# Reshaping a minibinder against a periplasmic heavy metal sensor

The target is a periplasmic heavy metal sensor from an Acidobacteriota bacterium: MPAPRKGAPVLRPNRASQPADDFAGLKFTNDQKAEIDQIHQDMKSRMDAVAKDEKLTSEQRDAMLDGYRRMERNQVFKLLTPEQQREVRARIRAQRVAKQEAQKKLSPPR

The starting binder has 80 residues: MSEEEKKKELKRKQKEFMKLLKKLYKKVEEIGELSEDLAEDFRSFNRSIRILTKGPKISSTMLRVLFERAEELMDILENA

The two are predicted to dock like this:
């Protein structure tokens, strides 16, 4: 039923600009910064290997890159304190509520 | 490693992935309701499964990505 019509992430500029925004404004300790840097380096290495894999179709490559970006987000989230996690979850909920309200105004209710 | 040994190892990993998927979706059913951010992660994961398994043969790299995503999602559910 669902038809995947998504192209590469670069076809959606607003989406590509948001992966780091979930953590914007948080004050990280030096230890958290070091762990986050390590996560970014590990994921960049994995994403570079995917980008070079000529056996993948463009759709497959994009799906794998999206997966690594999501894993990166989740690994960073796990490093956060419980209070930082609550703040991030509240931001994500507020963003989703705002999106849902905007979509109701633009789309028919059915 | 020979091509036959690579094929056997890939099939073994596919079986392990399917077992992890069953555990993952059983855990989702037990929770009953996911947060919106987590529900979106699962929708994206399902889309990636469909795209990466579309061809006649899944590569070890594709399976590795799917396996790691499934394990991360399971860890999130267990610690939620």
């Amino acid at each position: 039923m669902p038809a995947p019509r998504k192209g590469a992430p670069v076809l959606r500029p607003n989406r590509a600009s948001q992966p780091a925004d979930d953590f914007a404004g948080l004050k990280f300790t030096n230890d958290q910064k070091a762990e986050i840097d390590q996560i970014h380096q590990d994921m960049k290495s994995r994403m570079d290997a995917v980008a070079k894999d000529e056996k993948l179709t463009s759709e497959q490559r994009d799906a794998m890159l999206d997966g690594y970006r999501r894993m990166e987000r989740n690994q960073v989230f796990k490093l956060l304190t419980p209070e930082q996690q609550r703040e991030v979850r509240a931001r994500i909920r507020a963003q989703r509520v705002a999106k849902q309200e905007a979509q109701k105004k633009l789309s028919p209710p059915r | 490693m020979s091509e036959e040994e690579k094929k056997k190892e890939l099939k073994r990993k596919q079986k392990e992935f399917m077992k992890l998927l069953k555990k993952l979706y059983k855990k989702v059913e037990e929770i009953g309701e996911l947060s919106e951010d987590l529900a979106e992660d699962f929708r994206s994961f399902n889309r990636s499964i469909r795209i990466l398994t579309k061809g006649p043969k899944i590569s070890s790299t594709m399976l590795r990505v799917l396996f790691e995503r499934a394990e991360e999602l399971m860890d999130i559910l267990e610690n939620a």

The site is mostly helical. Target Ala63, Met64, Gly67, Tyr68 and Met71 form a largely nonpolar patch, bordered by basic Arg46, Arg70, Lys78 and Arg96 and acidic Glu59 and Asp66. The binder meets it with its second and third helices.

All structures and binding changes here are computed, not measured. Each mutant is compared with its parent, the best design so far.

## 1. Asp37Glu

Predicted affinity rises. In binder helix 2, Asp37 grazes target Ile92 and Arg96, while the longer Glu only brushes Ile92, and the pose shifts. These faint contacts do not explain the gain. This mutant becomes the parent.

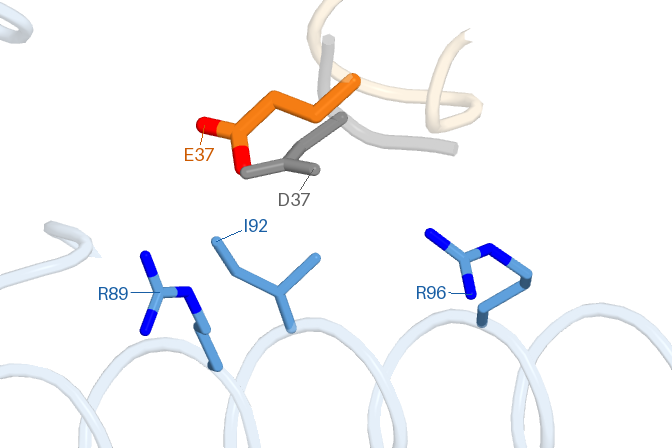
Asp37Glu near target Arg89, Ile92 and Arg96, with the old side chain gray, the new one orange and target residues blue. These views use one predicted model apiece and draw its polar contacts as dashes; the text goes by what most predictions agree on, which may be fewer bonds.

## 2. Arg47Phe + Ile51Asn + Leu52Phe + Arg69Ile

The modelled interaction gets much weaker, with no reliable binding pose. In the parent, Arg47 has no stable contact, Ile51 rests on target Glu59, Gln60 and Ala63, Leu52 on Gln60 and Met64, and Arg69 on Gly67 and Met71. A polar residue at 51 or a bulky ring at 52 could spoil this packing, but no substitution can be singled out.

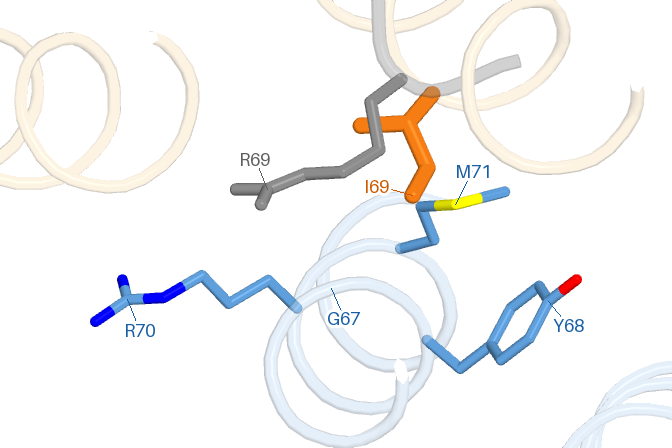
Arg69Ile, overlaid on the parent's pose, with target Gly67, Tyr68, Arg70 and Met71.

## 3. Ser44Tyr

Predicted affinity falls sharply, and the binder finds no convincing placement. Ser44, in helix 2, hydrogen-bonds to target Asp66 and Arg70 and lies against Arg70. Tyrosine also has a hydroxyl, but its ring probably cannot fit where the helices approach so closely.

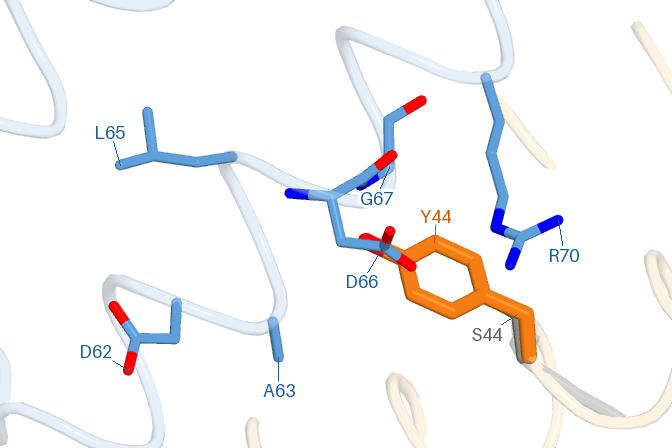
Ser44Tyr, overlaid on the parent's pose, with target Ala63, Asp66, Gly67 and Arg70.

## 4. Glu40Arg

This substitution greatly weakens the modelled interaction. Glu40 forms a salt bridge with target Arg70, whereas Arg40 merely grazes Gln103 in a shifted pose. Binder Asp41 switches from target Arg70 to Arg96, and binder Ser44 and Glu68 lose their links to Asp66 and Arg46. Repulsion between the new arginine and Arg70 is a likely cause.

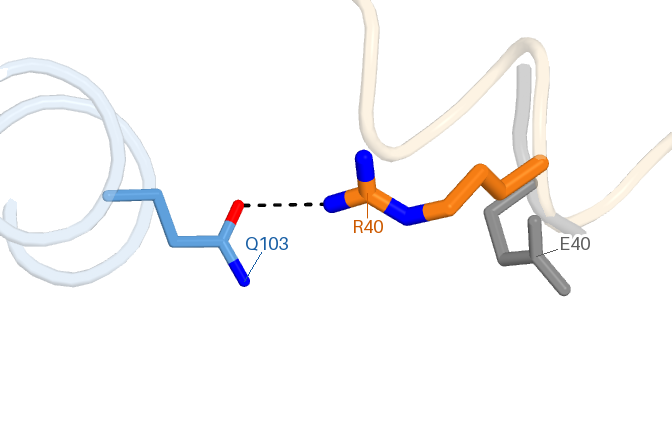
Glu40Arg and target Gln103, with the parent overlaid on the new pose.

## 5. Arg69Met

Predicted affinity is essentially unchanged. In helix 3, methionine keeps arginine's packing on target Gly67 and Met71 while removing a positive charge near Arg70. Elsewhere, binder Glu72 gains a salt bridge to target Lys78, and Ser44 loses its bond to Asp66. Removing the like charge brings no clear benefit, so the parent stays.

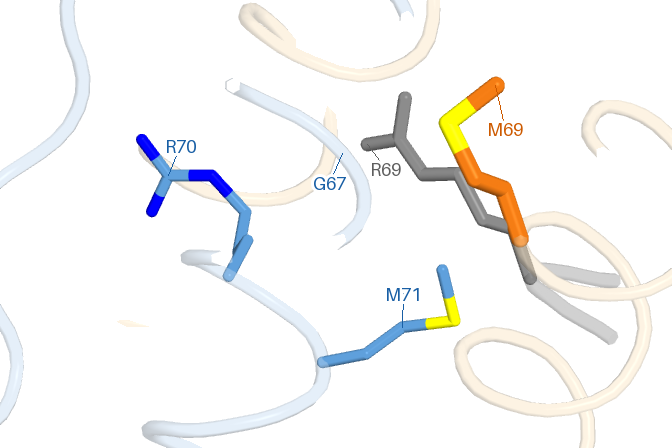
Arg69Met beside target Gly67, Arg70 and Met71.

## 6. Asp41Ser

The modelled interaction becomes far weaker, and the pose is uncertain. Asp41, in helix 2, pairs with target Arg70 and hydrogen-bonds to Asn74. Serine is shorter and neutral, so it probably cannot replace a carboxylate among these polar groups.

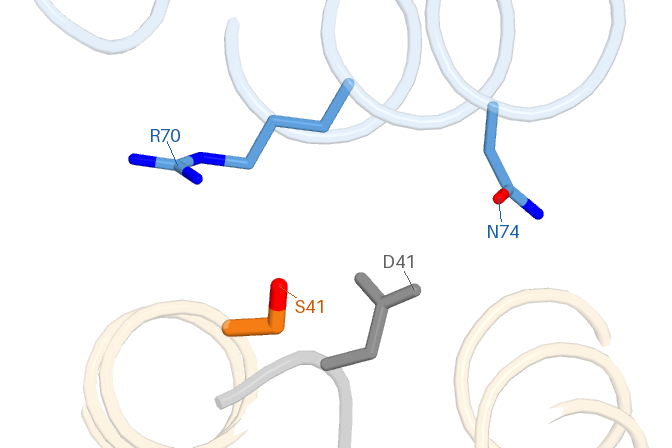
Asp41Ser with target Arg70 and Asn74.

## 7. Ser48Trp + Arg69Met + Glu72Gln + Ile76Asn

Predicted affinity falls. Ser48 only skims target Ala63, while Trp48 spreads across Ala63, Asp66, Gly67 and Arg70. Met69, however, lacks the parent's contact with target Met71, Asn76 loosens the packing on Asn74, and Ser44 loses its bond to Asp66. Gln72 packs as glutamate does. Tryptophan may wedge the helices apart, though its effect is not isolated.

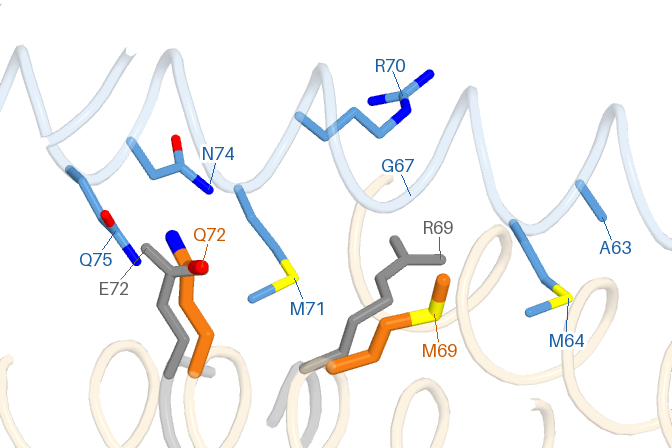
Glu72Gln and Arg69Met near target Gly67, Arg70, Met71 and Asn74.

## 8. Glu40Ser + Glu68Asp + Arg69Lys + Ile76Glu

Together these make the modelled interaction much weaker. Ser40 trades the salt bridge to target Arg70 for a hydrogen bond, and Lys69 keeps Gly67 but loses Met71. Asp68 retains the pairing with target Arg46 and adds a hydrogen bond to Tyr68, while Glu76 adds one to Asn74. New polar bonds may not repay the cost of shedding water, but the contacts do not clearly explain so large a drop.

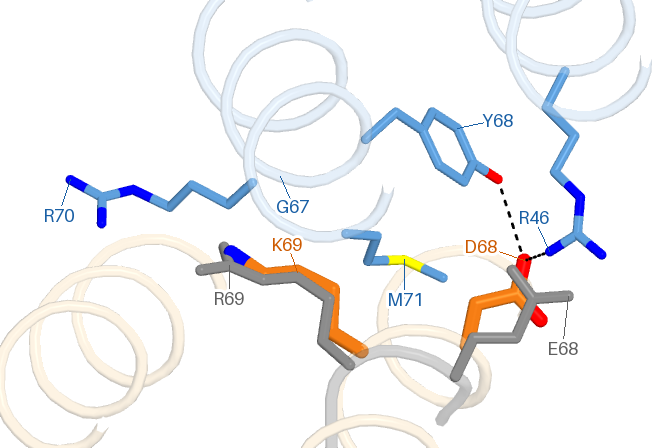
Glu68Asp and Arg69Lys with target Arg46, Gly67, Tyr68, Arg70 and Met71.

## 9. Asp41Trp + Ser48Trp + Arg64Glu + Ile76Trp

Predicted affinity falls steeply, leaving no dependable pose. The mutant removes Asp41's carboxylate and adds bulk where Ser48 meets target Ala63 and Ile76 meets Asn74. Glu64 replaces a like charge near target Arg46 with an opposite one, but any benefit is hidden. Given mutant 6, losing Asp41 could be enough to account for the result.

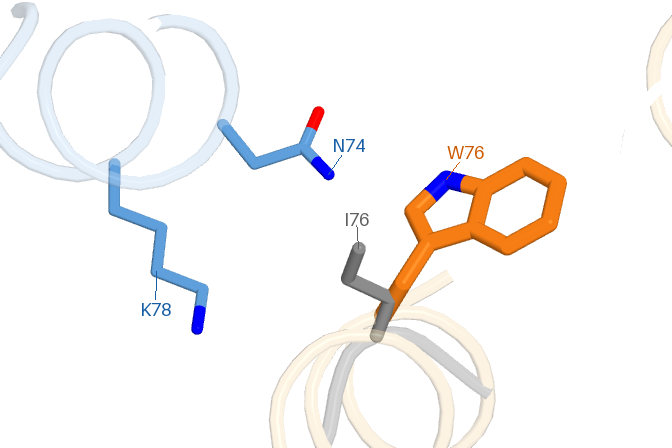
Ile76Trp, overlaid on the parent's pose, with target Asn74 and Lys78.

## 10. Asp75Glu

The modelled interaction holds about steady. Either acid, near the end of helix 3, forms a salt bridge with target Lys78, whose flexible side chain can presumably accommodate both lengths. The parent keeps Asp75.

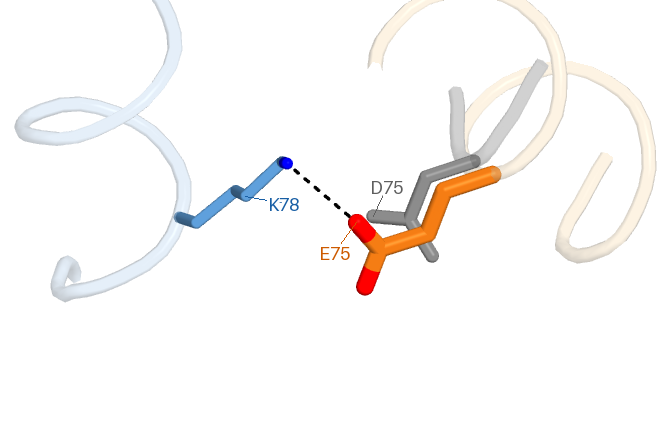
Asp75Glu facing target Lys78.

## 11. Val65Phe

Predicted affinity rises substantially. Val65, in helix 3, sits against target Met64 and Tyr68; phenylalanine keeps these contacts and extends over Gly67. Glycine has no side chain, leaving a hollow that a flat ring can plausibly fill, burying more nonpolar surface. The gain comes even though binder Asp41 loses its salt bridge to target Arg70, so that bridge alone may not explain Asp41's importance. This mutant is the new parent.

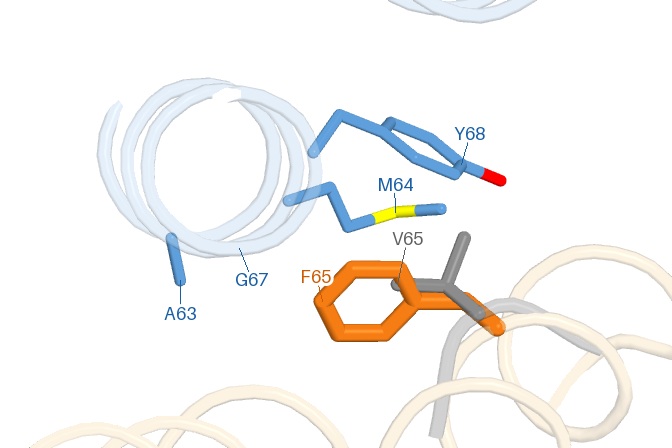
Val65Phe against target Ala63, Met64, Gly67 and Tyr68.

## 12. Glu40Asp + Thr61Ala + Arg69Phe + Glu72Asn

The modelled interaction gets stronger. Asp40 keeps the salt bridge to target Arg70, and Ala61, like threonine, just brushes Met64. Phe69 covers target Gly67 and Met71 without arginine's charge. Asn72 preserves the hydrogen bond to target Asn74 and adds one to the backbone of Met71.

Binder Phe65 now reaches Met71 too, and Asp41 regains its bridge to Arg70. Tighter packing around Met71 is a reasonable explanation, but the credit belongs to the set, and all four substitutions carry forward.

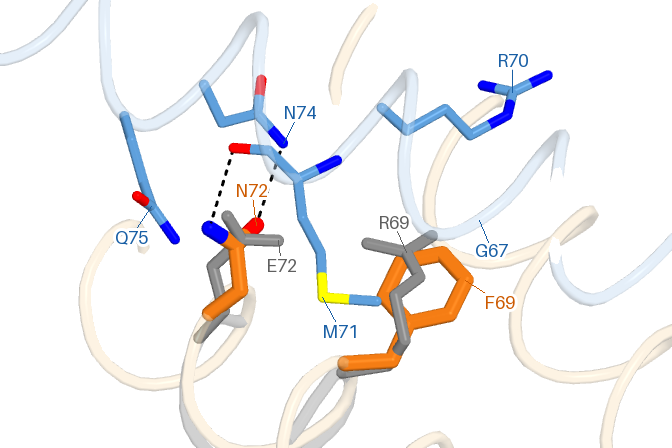
Glu72Asn and Arg69Phe with target Gly67, Arg70, Met71, Asn74 and Gln75.

## 13. Glu36Asp

Predicted affinity barely moves. Glu36, in helix 2, lies against target Arg96, and aspartate forms a salt bridge with it. An exposed ion pair at the rim competes with water, which may be why it adds little. The parent is retained.

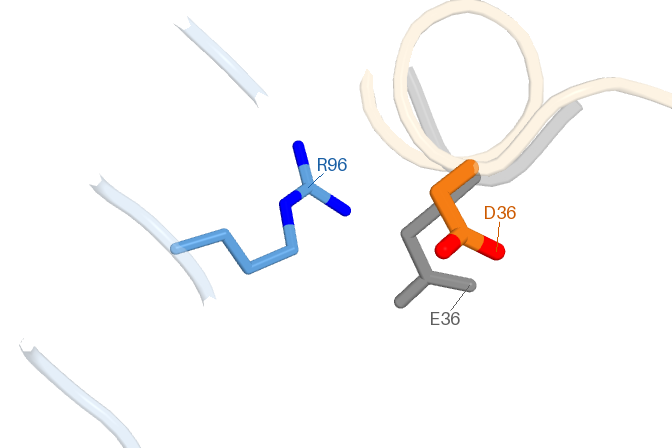
Glu36Asp beside target Arg96.

## 14. Asp40Trp

There is no appreciable change in the modelled interaction. Tryptophan gives up the salt bridge and only skims target Arg70, while binder Phe69 gains packing on that arginine. Alongside mutant 4, this suggests that avoiding positive charge at position 40 matters more than keeping an acid. Asp40 stays.

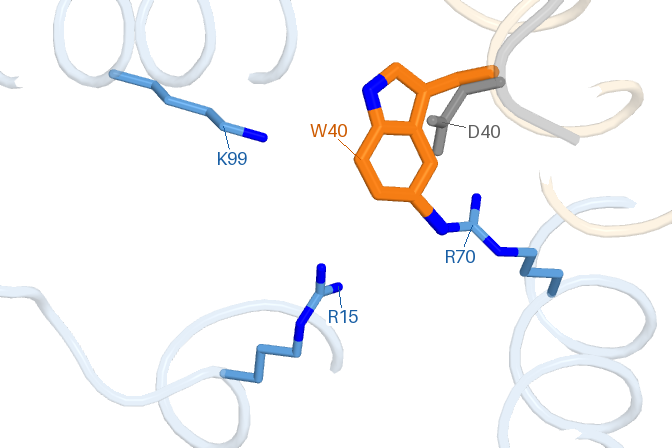
Asp40Trp with target Arg15, Arg70 and Lys99.

## 15. Phe65Leu

Predicted affinity falls. Leucine still touches target Met64 and Tyr68 but loses Gly67 and Met71, resembling the original valine. Binder Asp41 and Glu68 also lose hydrogen bonds to target Asn74 and Tyr68. Hydrophobicity alone seems insufficient here without the ring's reach and flat shape, and the parent keeps Phe65.

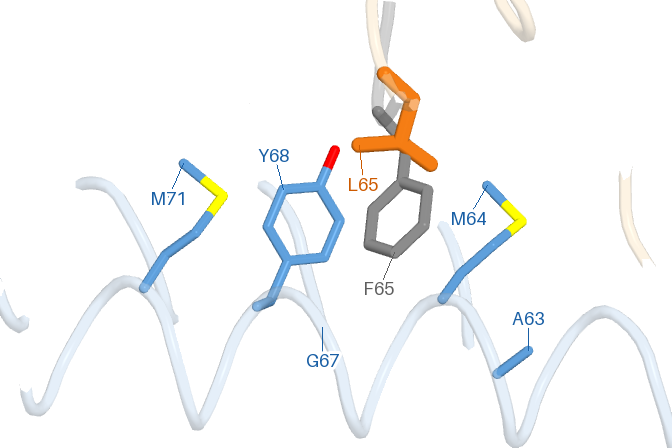
Phe65Leu with target Ala63, Met64, Gly67, Tyr68 and Met71.

## 16. Asp40Met + Asp41Met + Ser44Leu + Phe65His

The modelled interaction weakens severely. The methionines give up the salt bridges to target Arg70, and Met41 also loses those of aspartate's links that reach Arg73 and hydrogen-bond to Asn74. Leu44 leans on target Arg70 but cannot hydrogen-bond to it or Asp66. His65 bonds to target Tyr68 yet misses Met71. Dismantling the polar network probably contributes, though the more polar ring may as well.

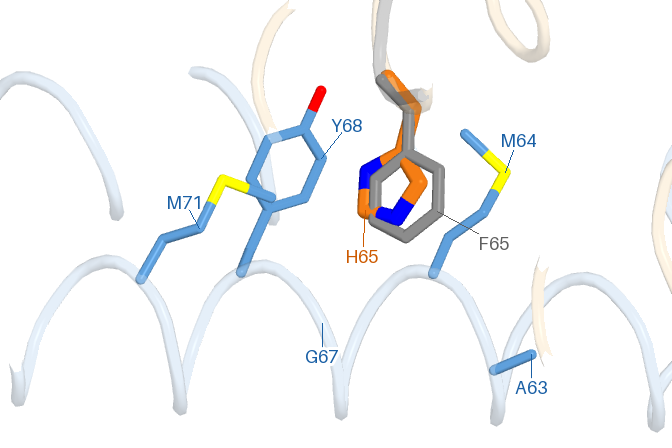
Phe65His with target Ala63, Met64, Gly67, Tyr68 and Met71.

## 17. Glu36Phe

Predicted affinity stays about level. Phenylalanine lies against target Arg96, as glutamate does. With both acids and an aromatic ring performing alike, this rim position appears permissive. The parent is unchanged.

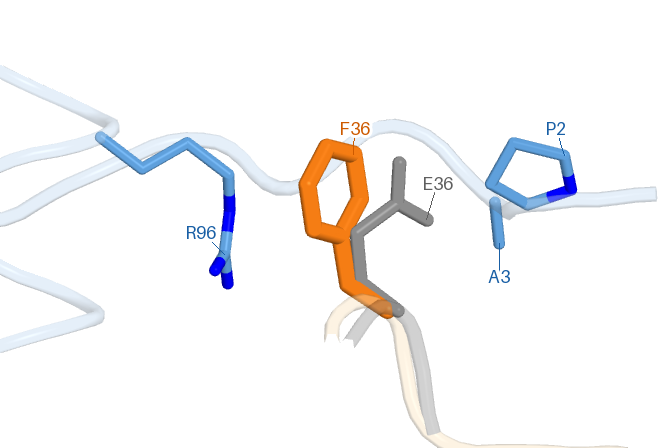
Glu36Phe with target Pro2, Ala3 and Arg96.

## 18. Asp41Thr + Ser44Asn + Phe65Met + Glu68Trp

Predicted affinity falls heavily, and no trustworthy pose emerges. The substitutions alter both residues 41 and 44 beside target Arg70, remove the ring over Gly67, and replace Glu68, which pairs with target Arg46 and hydrogen-bonds to Tyr68. Several of these losses could contribute, and they cannot be separated.

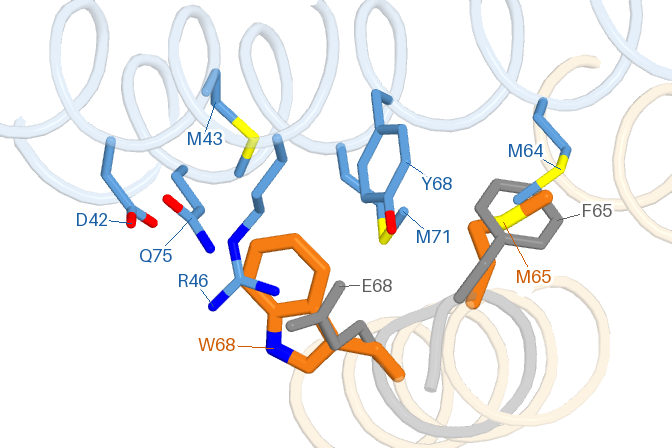
Phe65Met and Glu68Trp with target Arg46, Met64, Tyr68 and Met71.

## What the target wants

The best design is mutant 12, carrying Asp37Glu + Glu40Asp + Thr61Ala + Val65Phe + Arg69Phe + Glu72Asn. Its interface is confidently modelled, and its predicted affinity is far above that of the starting binder.

Its sequence is: MSEEEKKKELKRKQKEFMKLLKKLYKKVEEIGELSEELADDFRSFNRSIRILTKGPKISSAMLRFLFEFAENLMDILENA

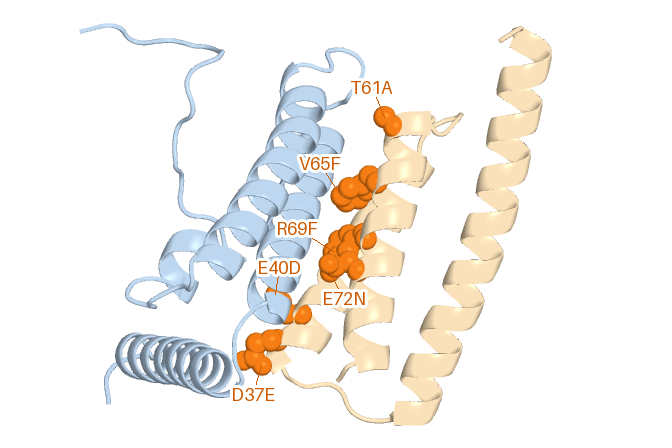
The final complex, with the target pale blue, the binder pale orange and side chains that differ from the start as orange spheres.

The predictions favor an aromatic center with a polar border. Phenylalanine at binder position 65, spanning target Met64, Gly67, Tyr68 and Met71, has the clearest support. Phe69 and Asn72 complement it around Met71, although their benefit appears only in combination with other changes.

Beside target Arg70, the predictions favor Asp41 and the small, hydrogen-bonding Ser44. Glutamate is preferred to aspartate at 37, and in the final design it meets target Ile92 and Arg96. Binder Ile51 and Leu52 pack around target Gln60, while Lys54 and Glu68 pair with target Glu59 and Arg46, though none of these is tested alone. Position 75 accepts either acid, and 36 and 40 tolerate even an aromatic ring.

The changes to avoid, by these predictions, are positive charge at 40, loss of the carboxylate at 41, bulk at 44 and a smaller aliphatic side chain at 65.